The target is a VapC family toxin of a type II toxin-antitoxin system from Pseudomonadota.

Target sequence: MIGLDTNVLVRLLTADDENQLEAATRMMTPFEGIAHSFYINDMVLVELVWVLRRLYGFAREDCLLAIQALLNSDAYAFEDRARLAVILNLCKEQEHDFADAMIVFKNTAASCEYTATFDKAMSGLLYVKVI

Starting nanobody, numbered sequentially along its chain: QVQLQESGGGLVQAGDSLRLSCTTSGSNLPIFAMGWFRQAPGEEREFGASIRNNGKTNYADSVKGRFTISRDNAKNTVYLQMNSLKAEDTAVYYCAAKLINGGLRPDRFDYWGQGTQVTVSS

Folding the sequences together gives this model.
Amino acid sequence: MIGLDTNVLVRLLTADDENQLEAATRMMTPFEGIAHSFYINDMVLVELVWVLRRLYGFAREDCLLAIQALLNSDAYAFEDRARLAVILNLCKEQEHDFADAMIVFKNTAASCEYTATFDKAMSGLLYVKVI
Amino acid sequence: QVQLQESGGGLVQAGDSLRLSCTTSGSNLPIFAMGWFRQAPGEEREFGASIRNNGKTNYADSVKGRFTISRDNAKNTVYLQMNSLKAEDTAVYYCAAKLINGGLRPDRFDYWGQGTQVTVSS
Repeated sequence: MIGLDTNVLVRLLTADDENQLEAATRMMTPFEGIAHSFYINDMVLVELVWVLRRLYGFAREDCLLAIQALLNSDAYAFEDRARLAVILNLCKEQEHDFADAMIVFKNTAASCEYTATFDKAMSGLLYVKVI
Repeated sequence: QVQLQESGGGLVQAGDSLRLSCTTSGSNLPIFAMGWFRQAPGEEREFGASIRNNGKTNYADSVKGRFTISRDNAKNTVYLQMNSLKAEDTAVYYCAAKLINGGLRPDRFDYWGQGTQVTVSS
């Protein structure tokens, strides 16, 4: 199993560097048909959304589609696939920020009583306290 | 939800030209790679042409020089200009979209239209 850095996923999604896209494809090709060959951690997912939005001008919905495309492939492994699927559905239906939902869900999974925040927009997520 | 709708199919004579259109809804292009596939009766669906979000194109050998794929992101529309049509080009043509341009299964597309029939008579 090979861990992926954010910039590899950026090349696959944007194709903005042909040499790096070809190098990523060559690295991945021997693992075709082998499930869960490429590991994507939650930090990479959050950074990916930030990079796509800030540097590539993706709209929020486009970033969610990109994460969904990764989740739909059996080539990738995640920290918690079921949690990621719930977060994506929540973000699509309730307009929550992806990074905010990731923070809150991971804190809840760690048995935190609540997530403390200054951001009033986060108050719609479960187990959040605006201070 | 992303939806794809093809149009512009029909019956034409060999040697004629035809332009297919594919309109997307439910998301903002230009983030998609777009493709055209075709399926003749009794055959498997085959790749025809693709265009990346950065405008780079690829063509199947059978259509190179005769077909041109293009995109108009302002209209959320992808075109397939088909020139010098042959009877062997008779097929249902499908528009497809994906967000992942490389990696495993580069010919795998996530969203598909319903198809439009192109019939080329001799």

All structures here are computed, not measured, so every effect on binding is a prediction.

What does N101D, in CDR3 of the starting nanobody, do?

Prediction: Binding is reduced. Asn101 hydrogen-bonds to the backbone of target Leu12 and Leu13 and rests against Ala15, whereas the variant cannot be placed reliably. Aspartate has a similar shape but no side-chain hydrogen to donate, and its charge may be unwelcome beside backbone carbonyls.

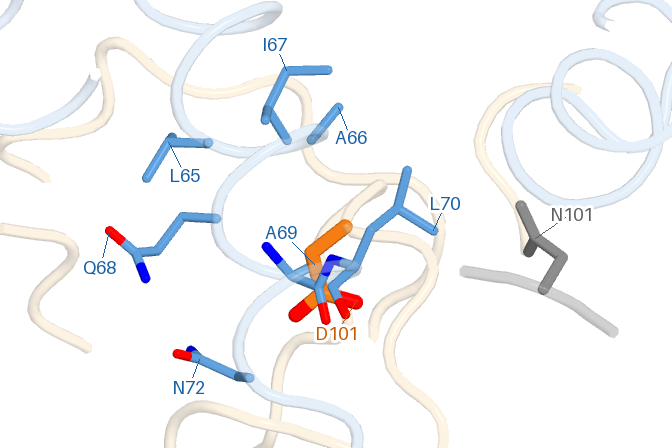
N101D is overlaid on the earlier pose with target residues Leu65 to Leu70 and Asn72, the old side chain gray, the new one orange and the target blue. Throughout, dashed lines are the polar contacts of just the one model drawn; a bond that most other predictions lack is treated as absent in the text.

How does the starting design respond to N28D/F32L/L104H, spanning CDR1 and CDR3?

Prediction: The variant underperforms in silico and has no dependable pose. Binder Asn28 and Phe32 originally only graze the target, while Leu104 lies against target Met28, Glu32 and Phe38. A polar histidine may suit that largely hydrophobic patch poorly, but any of the three substitutions could be responsible.

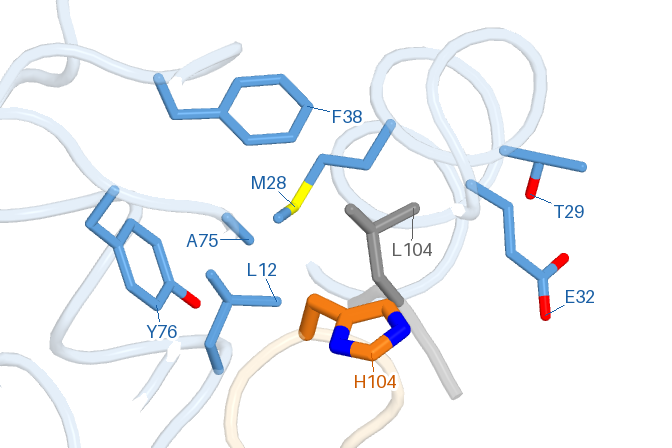
L104H is shown with target residues including Met28, Glu32 and Phe38.

What follows from N53S in CDR2?

Prediction: Binding is essentially unchanged. Asn53 sits against target Thr14, and serine keeps the position small and polar, which may be enough. The variant's pose is uncertain, so that reading is tentative, and the starting design remains the current lead.

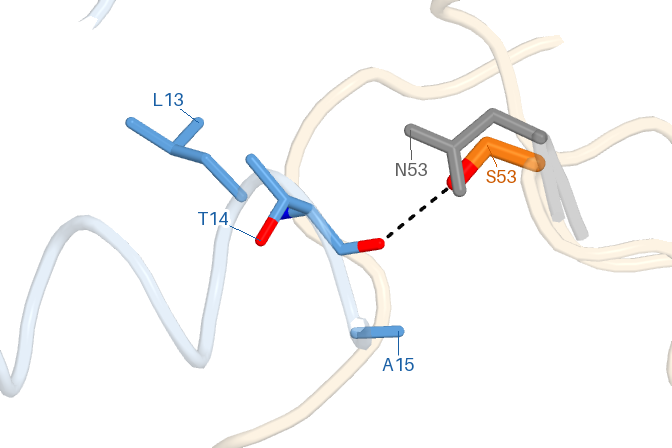
N53S is shown beside target Leu13, Thr14 and Ala15.

How does N101P in CDR3 compare with the current lead?

Prediction: It scores below the starting design. Asn101 pairs its backbone with that of target Leu12, while the proline variant finds no trustworthy pose. Proline lacks a backbone NH and restricts the loop's shape, either of which could disrupt the pairing.

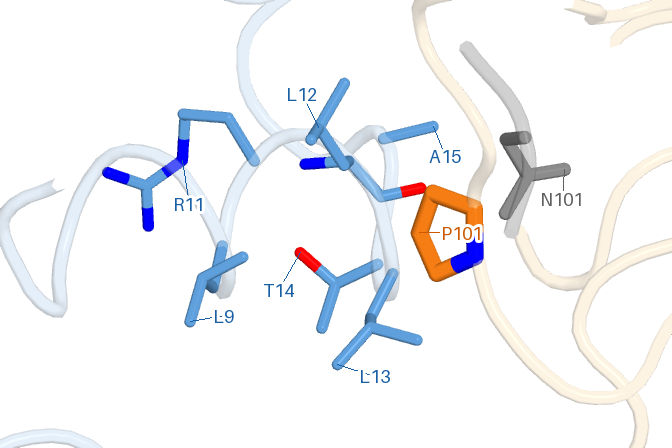
P101 from N101P is overlaid on the earlier pose near target Arg11, Leu12, Leu13, Thr14 and Ala15.

What is the effect of S27N in CDR1?

Prediction: Binding is improved, and this variant becomes the current lead. Ser27 only brushes target Asp62 and Leu65, and Asn27 makes no persistent contact at all. The contacts do not explain the gain, though an effect on loop shape is possible.

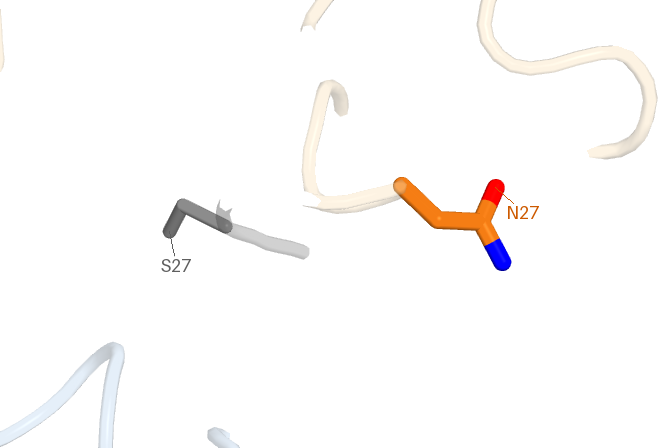
S27N is shown with the old binder overlaid on the new pose and no target residue near enough to draw.

With Asn27 in place, what does N101Q do in CDR3?

Prediction: The substitution is computed to be favorable and is carried forward. Gln101 keeps the backbone pairing with target Leu12 and the contact with Ala15, but gives up the hydrogen bond to Leu13. Binder Asn53 also loses contacts with target Leu13 and Thr14, and binder Lys56 no longer packs against target Glu18. These losses leave the gain unexplained, although glutamine, unlike aspartate or proline, preserves both a neutral amide and a backbone NH.

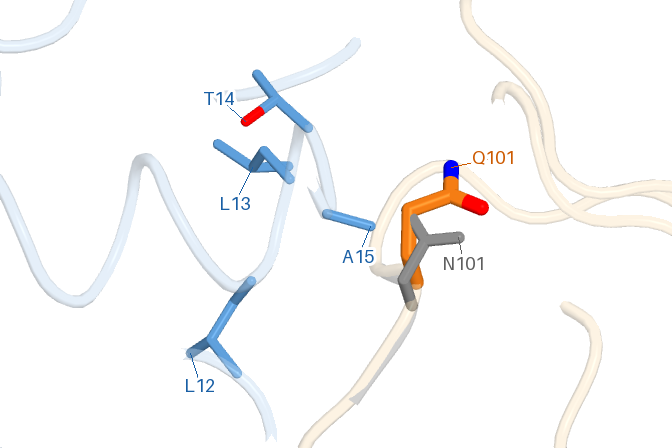
N101Q is shown with target Leu12, Leu13, Thr14 and Ala15.

How does the CDR3 pair I100F/L104F fare?

Prediction: It outperforms the current lead in silico and replaces it. Ile100 lay against target Ala69, whereas Phe100 reaches Leu12, Leu13 and Leu70. Leu104 touched target Met28, Thr29 and Glu32; Phe104 trades Thr29 for Phe38, Ala75 and Tyr76. Both rings plausibly bury more hydrophobic surface, but their contributions cannot be separated.

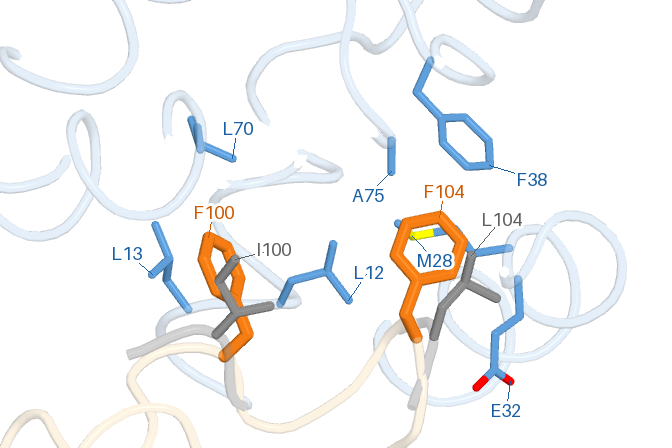
I100F/L104F is shown with target Leu12, Leu13, Met28, Glu32, Phe38, Leu70 and Ala75.

What happens with N28F/R52K, in CDR1 and CDR2?

Prediction: Binding is sharply reduced. Binder Asn28 hydrogen-bonds to target Asp62 in the current lead, and Phe28 exchanges that bond for packing against Glu61 and Leu65. Lys52 retains the salt bridge that Arg52 made with target Glu18, while neighboring CDR2 hydrogen bonds rearrange. Replacing a polar partner with a ring beside two acidic residues may be costly, but the lysine could also contribute.

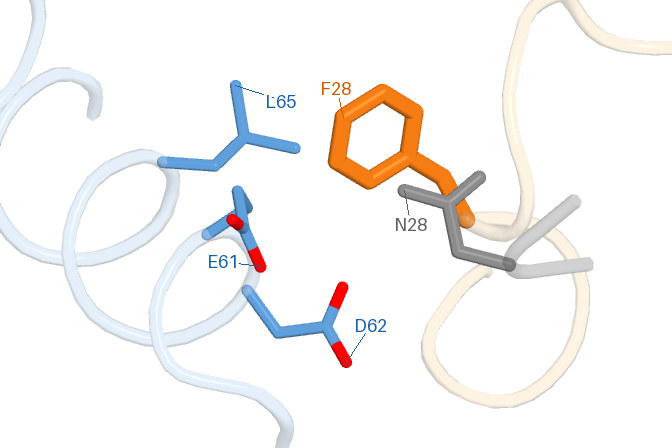
N28F is shown with target Glu61, Asp62 and Leu65.

What does Y111P do at the end of CDR3?

Prediction: The variant scores far below the current lead and cannot be positioned with confidence. Tyr111 makes only glancing contact with target Leu65, so lost contact alone is an unlikely cause. Proline may distort the base of the loop that presents binder residues 99 to 104.

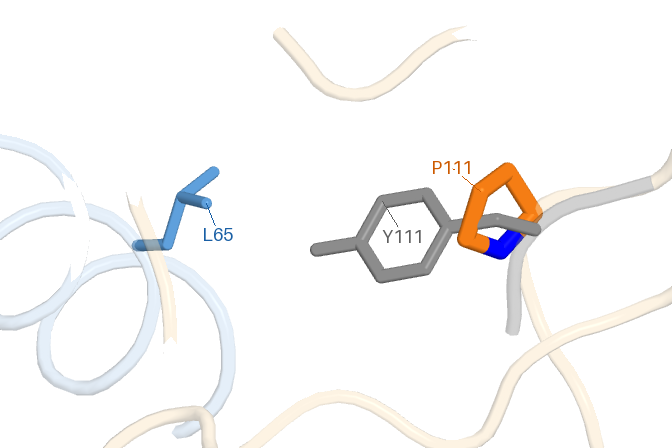
Y111P is overlaid on the earlier pose beside target Leu65.

How does R52G/F100V/F104V, across CDR2 and CDR3, compare?

Prediction: The combination is computed to be unfavorable. Gly52 loses the salt bridge to target Glu18. Val100 only skims the target leucines that Phe100 packed against, and Val104 keeps target Met28 and Glu32 but no longer reaches Phe38, Ala75 or Tyr76. Binder Leu99 gains a contact with target Ala69. Shorter side chains probably leave the interface underfilled, though no single substitution can be blamed.

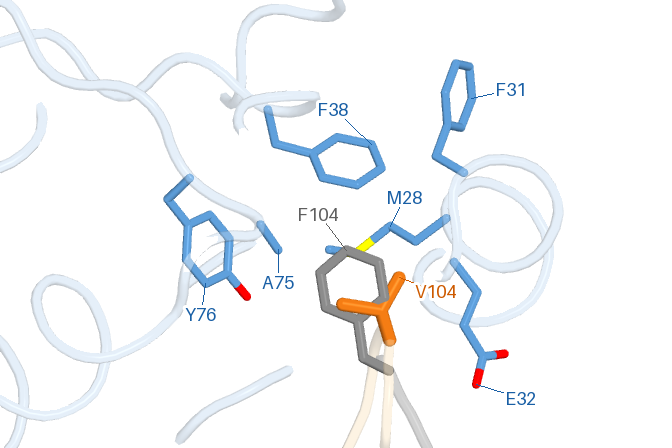
F104V is shown with target Met28, Phe31, Glu32, Phe38, Ala75 and Tyr76.

What comes of N27S, which restores the original CDR1 residue?

Prediction: Binding is reduced. Unlike Asn27, which has no lasting contact, Ser27 hydrogen-bonds to target Asp62, and binder Asn53 gains a bond to the backbone of target Leu13. Meanwhile binder Asn28 stops packing against Asp62. The result agrees with the earlier preference for Asn27, perhaps through the placement of its neighbor, and shows that extra hydrogen bonds need not improve a design.

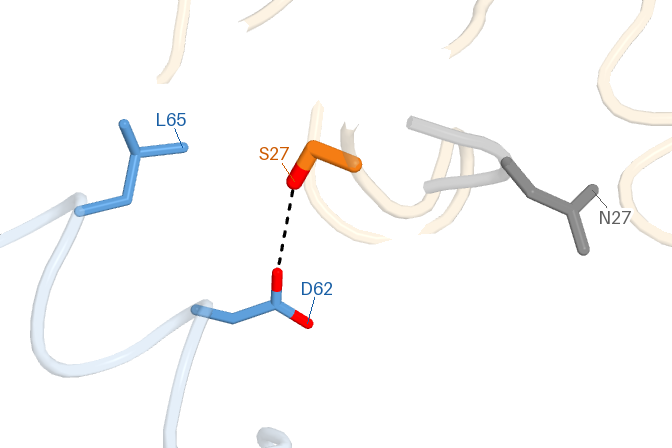
N27S is shown near target Asp62 and Leu65, with the old binder overlaid on the new pose.

What is the outcome of N53Y in CDR2?

Prediction: The variant underperforms badly in silico. Asn53 hydrogen-bonds to the backbone of target Thr14 in the current lead, while Tyr53 packs against Thr14 and Phe58 without that bond. Since serine was tolerated in the starting design, the site seems to prefer a small polar residue to a bulky ring.

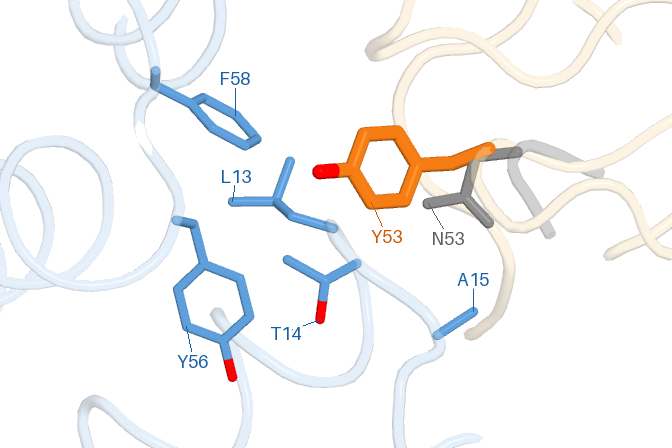
N53Y is shown with target Leu13, Thr14, Ala15, Tyr56 and Phe58.

How does I31S/K56R, in CDR1 and CDR2, perform?

Prediction: It scores well below the current lead. Ser31 keeps the contacts of Ile31 with target Phe58 and Asp62 and adds a hydrogen bond to Asp62. Arg56 preserves the salt bridge from Lys56 to target Glu18 and adds packing there, and binder Asn53 gains a bond to the backbone of target Leu13. The contacts do not account for the large drop. Serine may cover Phe58 less well than isoleucine, but neither substitution is tested alone.

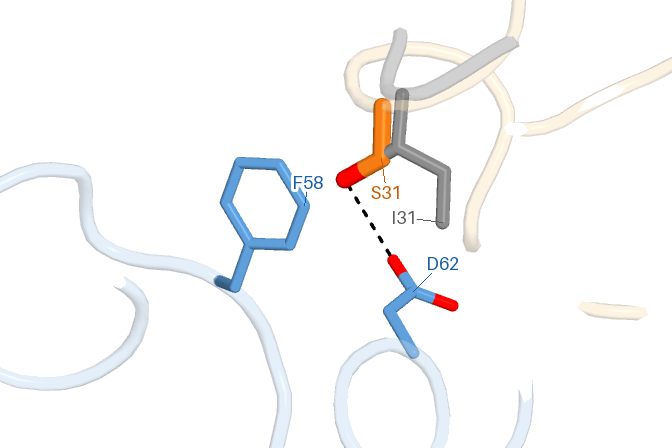
I31S is shown with target Phe58 and Asp62.

What does G103K do within CDR3?

Prediction: Binding is greatly reduced. The backbone of Gly103 hydrogen-bonds to target Thr25, whereas Lys103 hardly reaches that residue. Glycine probably permits a close approach or a backbone turn that a long side chain cannot match.

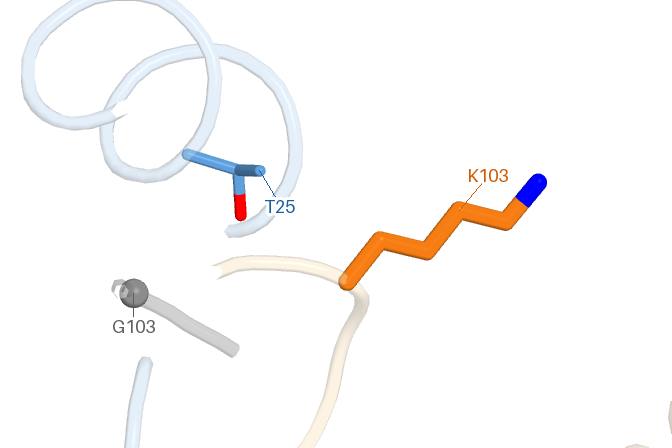
G103K is shown beside target Thr25, with the old binder overlaid on the new pose.

How do the three CDR3 substitutions F100L/G102F/P106A fare together?

Prediction: The variant scores above the current lead and takes its place. Leu100 keeps the contacts of Phe100 with target Leu12, Leu13 and Leu70 and adds Tyr76. Gly102 only grazed the target, but Phe102 settles against Leu12, Thr25 and Met28. Neither Pro106 nor Ala106 makes steady contact. Binder Gln101 gains packing on target Leu12 and Leu13, while binder Gly103 loses its bond to Thr25, binder Phe104 leaves Met28 and binder Asn28 stops packing against Asp62. Fuller hydrophobic coverage may outweigh these losses, but the credit belongs to the set.

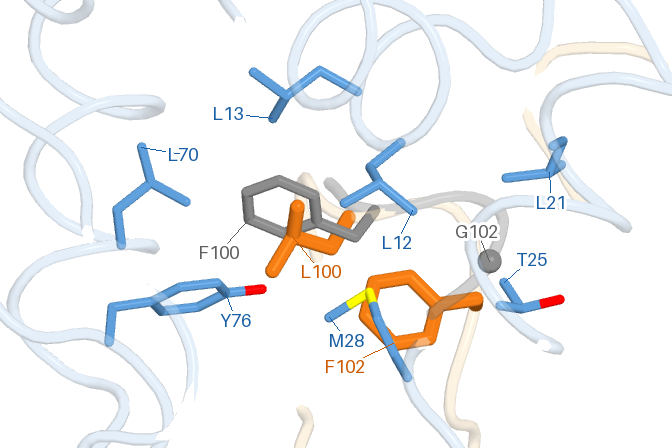
F100L and G102F are shown with target Leu12, Leu13, Leu21, Thr25, Met28, Leu70 and Tyr76.

What is the effect of F32N in CDR1?

Prediction: The substitution is computed to be strongly unfavorable, and no reliable pose emerges. Binder Phe32 has only marginal contact with target Leu65, so its ring may matter more for supporting the nanobody's loops. That would also fit the earlier decline with leucine here, although that variant carried other substitutions.

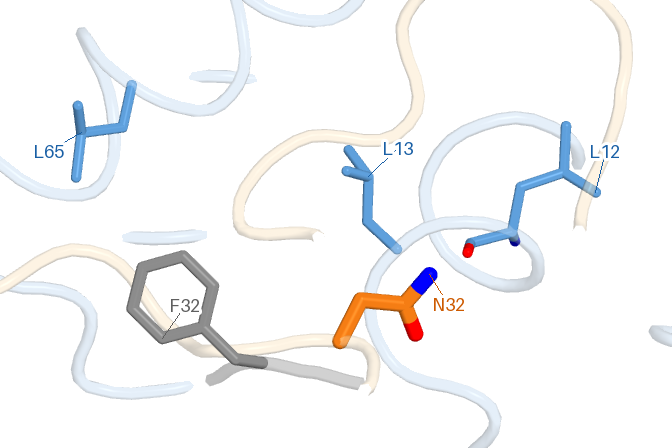
F32N is overlaid on the earlier pose with target Leu12, Leu13 and Leu65.

What does N53Y do now that the current lead has a different CDR3?

Prediction: Binding is again sharply reduced. Tyr53 rests on target Thr14 but lacks the hydrogen bond that Asn53 makes to its backbone. Binder Asn28 also loses its bond to target Asp62, and binder Gln101 its packing on target Leu12. The ring may shift the wider interface.

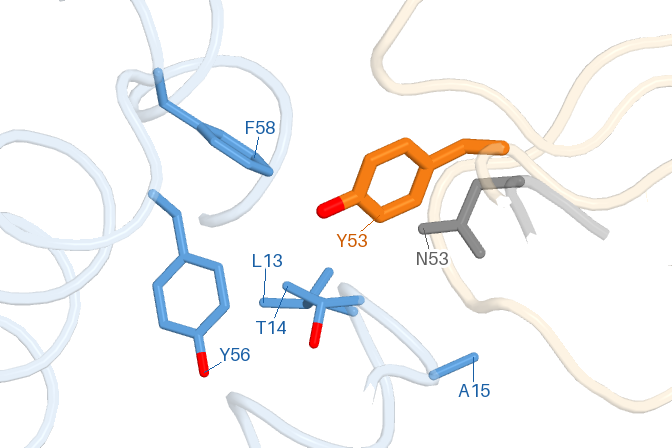
N53Y is shown in this background with target Leu13, Thr14, Ala15, Tyr56 and Phe58.

The best design overall carries S27N/I100L/N101Q/G102F/L104F/P106A. It scores far above the starting nanobody in silico, and its interface is modeled with confidence.

Final sequence: QVQLQESGGGLVQAGDSLRLSCTTSGNNLPIFAMGWFRQAPGEEREFGASIRNNGKTNYADSVKGRFTISRDNAKNTVYLQMNSLKAEDTAVYYCAAKLLQFGFRADRFDYWGQGTQVTVSS

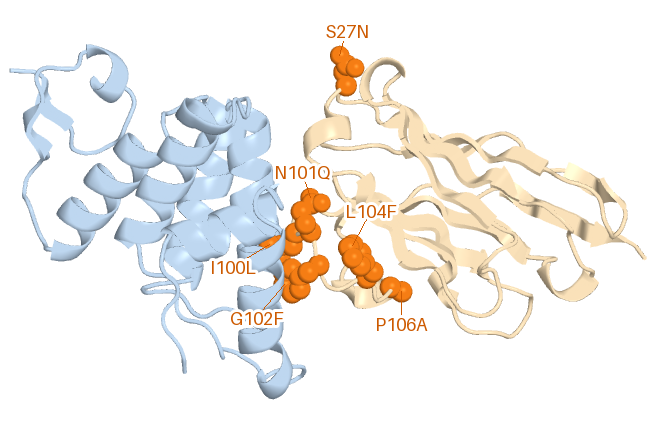
The whole final complex is shown with the target pale blue, the binder pale orange and the side chains that differ from the start as orange spheres.

For this target, the predictions favor a hydrophobic CDR3 flanked by polar contacts. Binder Leu99 covers target Leu65 and Ala69. Position 100 appears to need leucine or phenylalanine to reach target Leu12, Leu13 and Leu70, and binder Phe102 covers target Leu12, Thr25 and Met28. Position 101 favors a neutral amide, preferably glutamine, with its backbone paired to target Leu12, and position 103 favors glycine. Binder Phe104 arrived in a favorable pair, but is not among the final model's main contacts.

Around this core, the models favor positive side chains facing the target's acidic residues: binder Arg52 and Lys56 at Glu18, Lys56 also at Glu22, and Arg105 at Glu32. Binder Asn53 and Asn54 bond to the backbone of target Thr14 and Ala15. In CDR1, Asn28 bonds to target Asp62 and Ile31 covers target Phe58. Binder Asn27, Phe32 and Tyr111 are favored despite making little direct contact.

The predictions argue against aspartate or proline at binder position 101, tyrosine at 53, lysine at 103, asparagine at 32 and proline at 111. With less certainty, because the substitutions came in groups, they also discourage shrinking the hydrophobic side chains at 31, 100 and 104 to serine or valine, or replacing Asn28 and Arg52.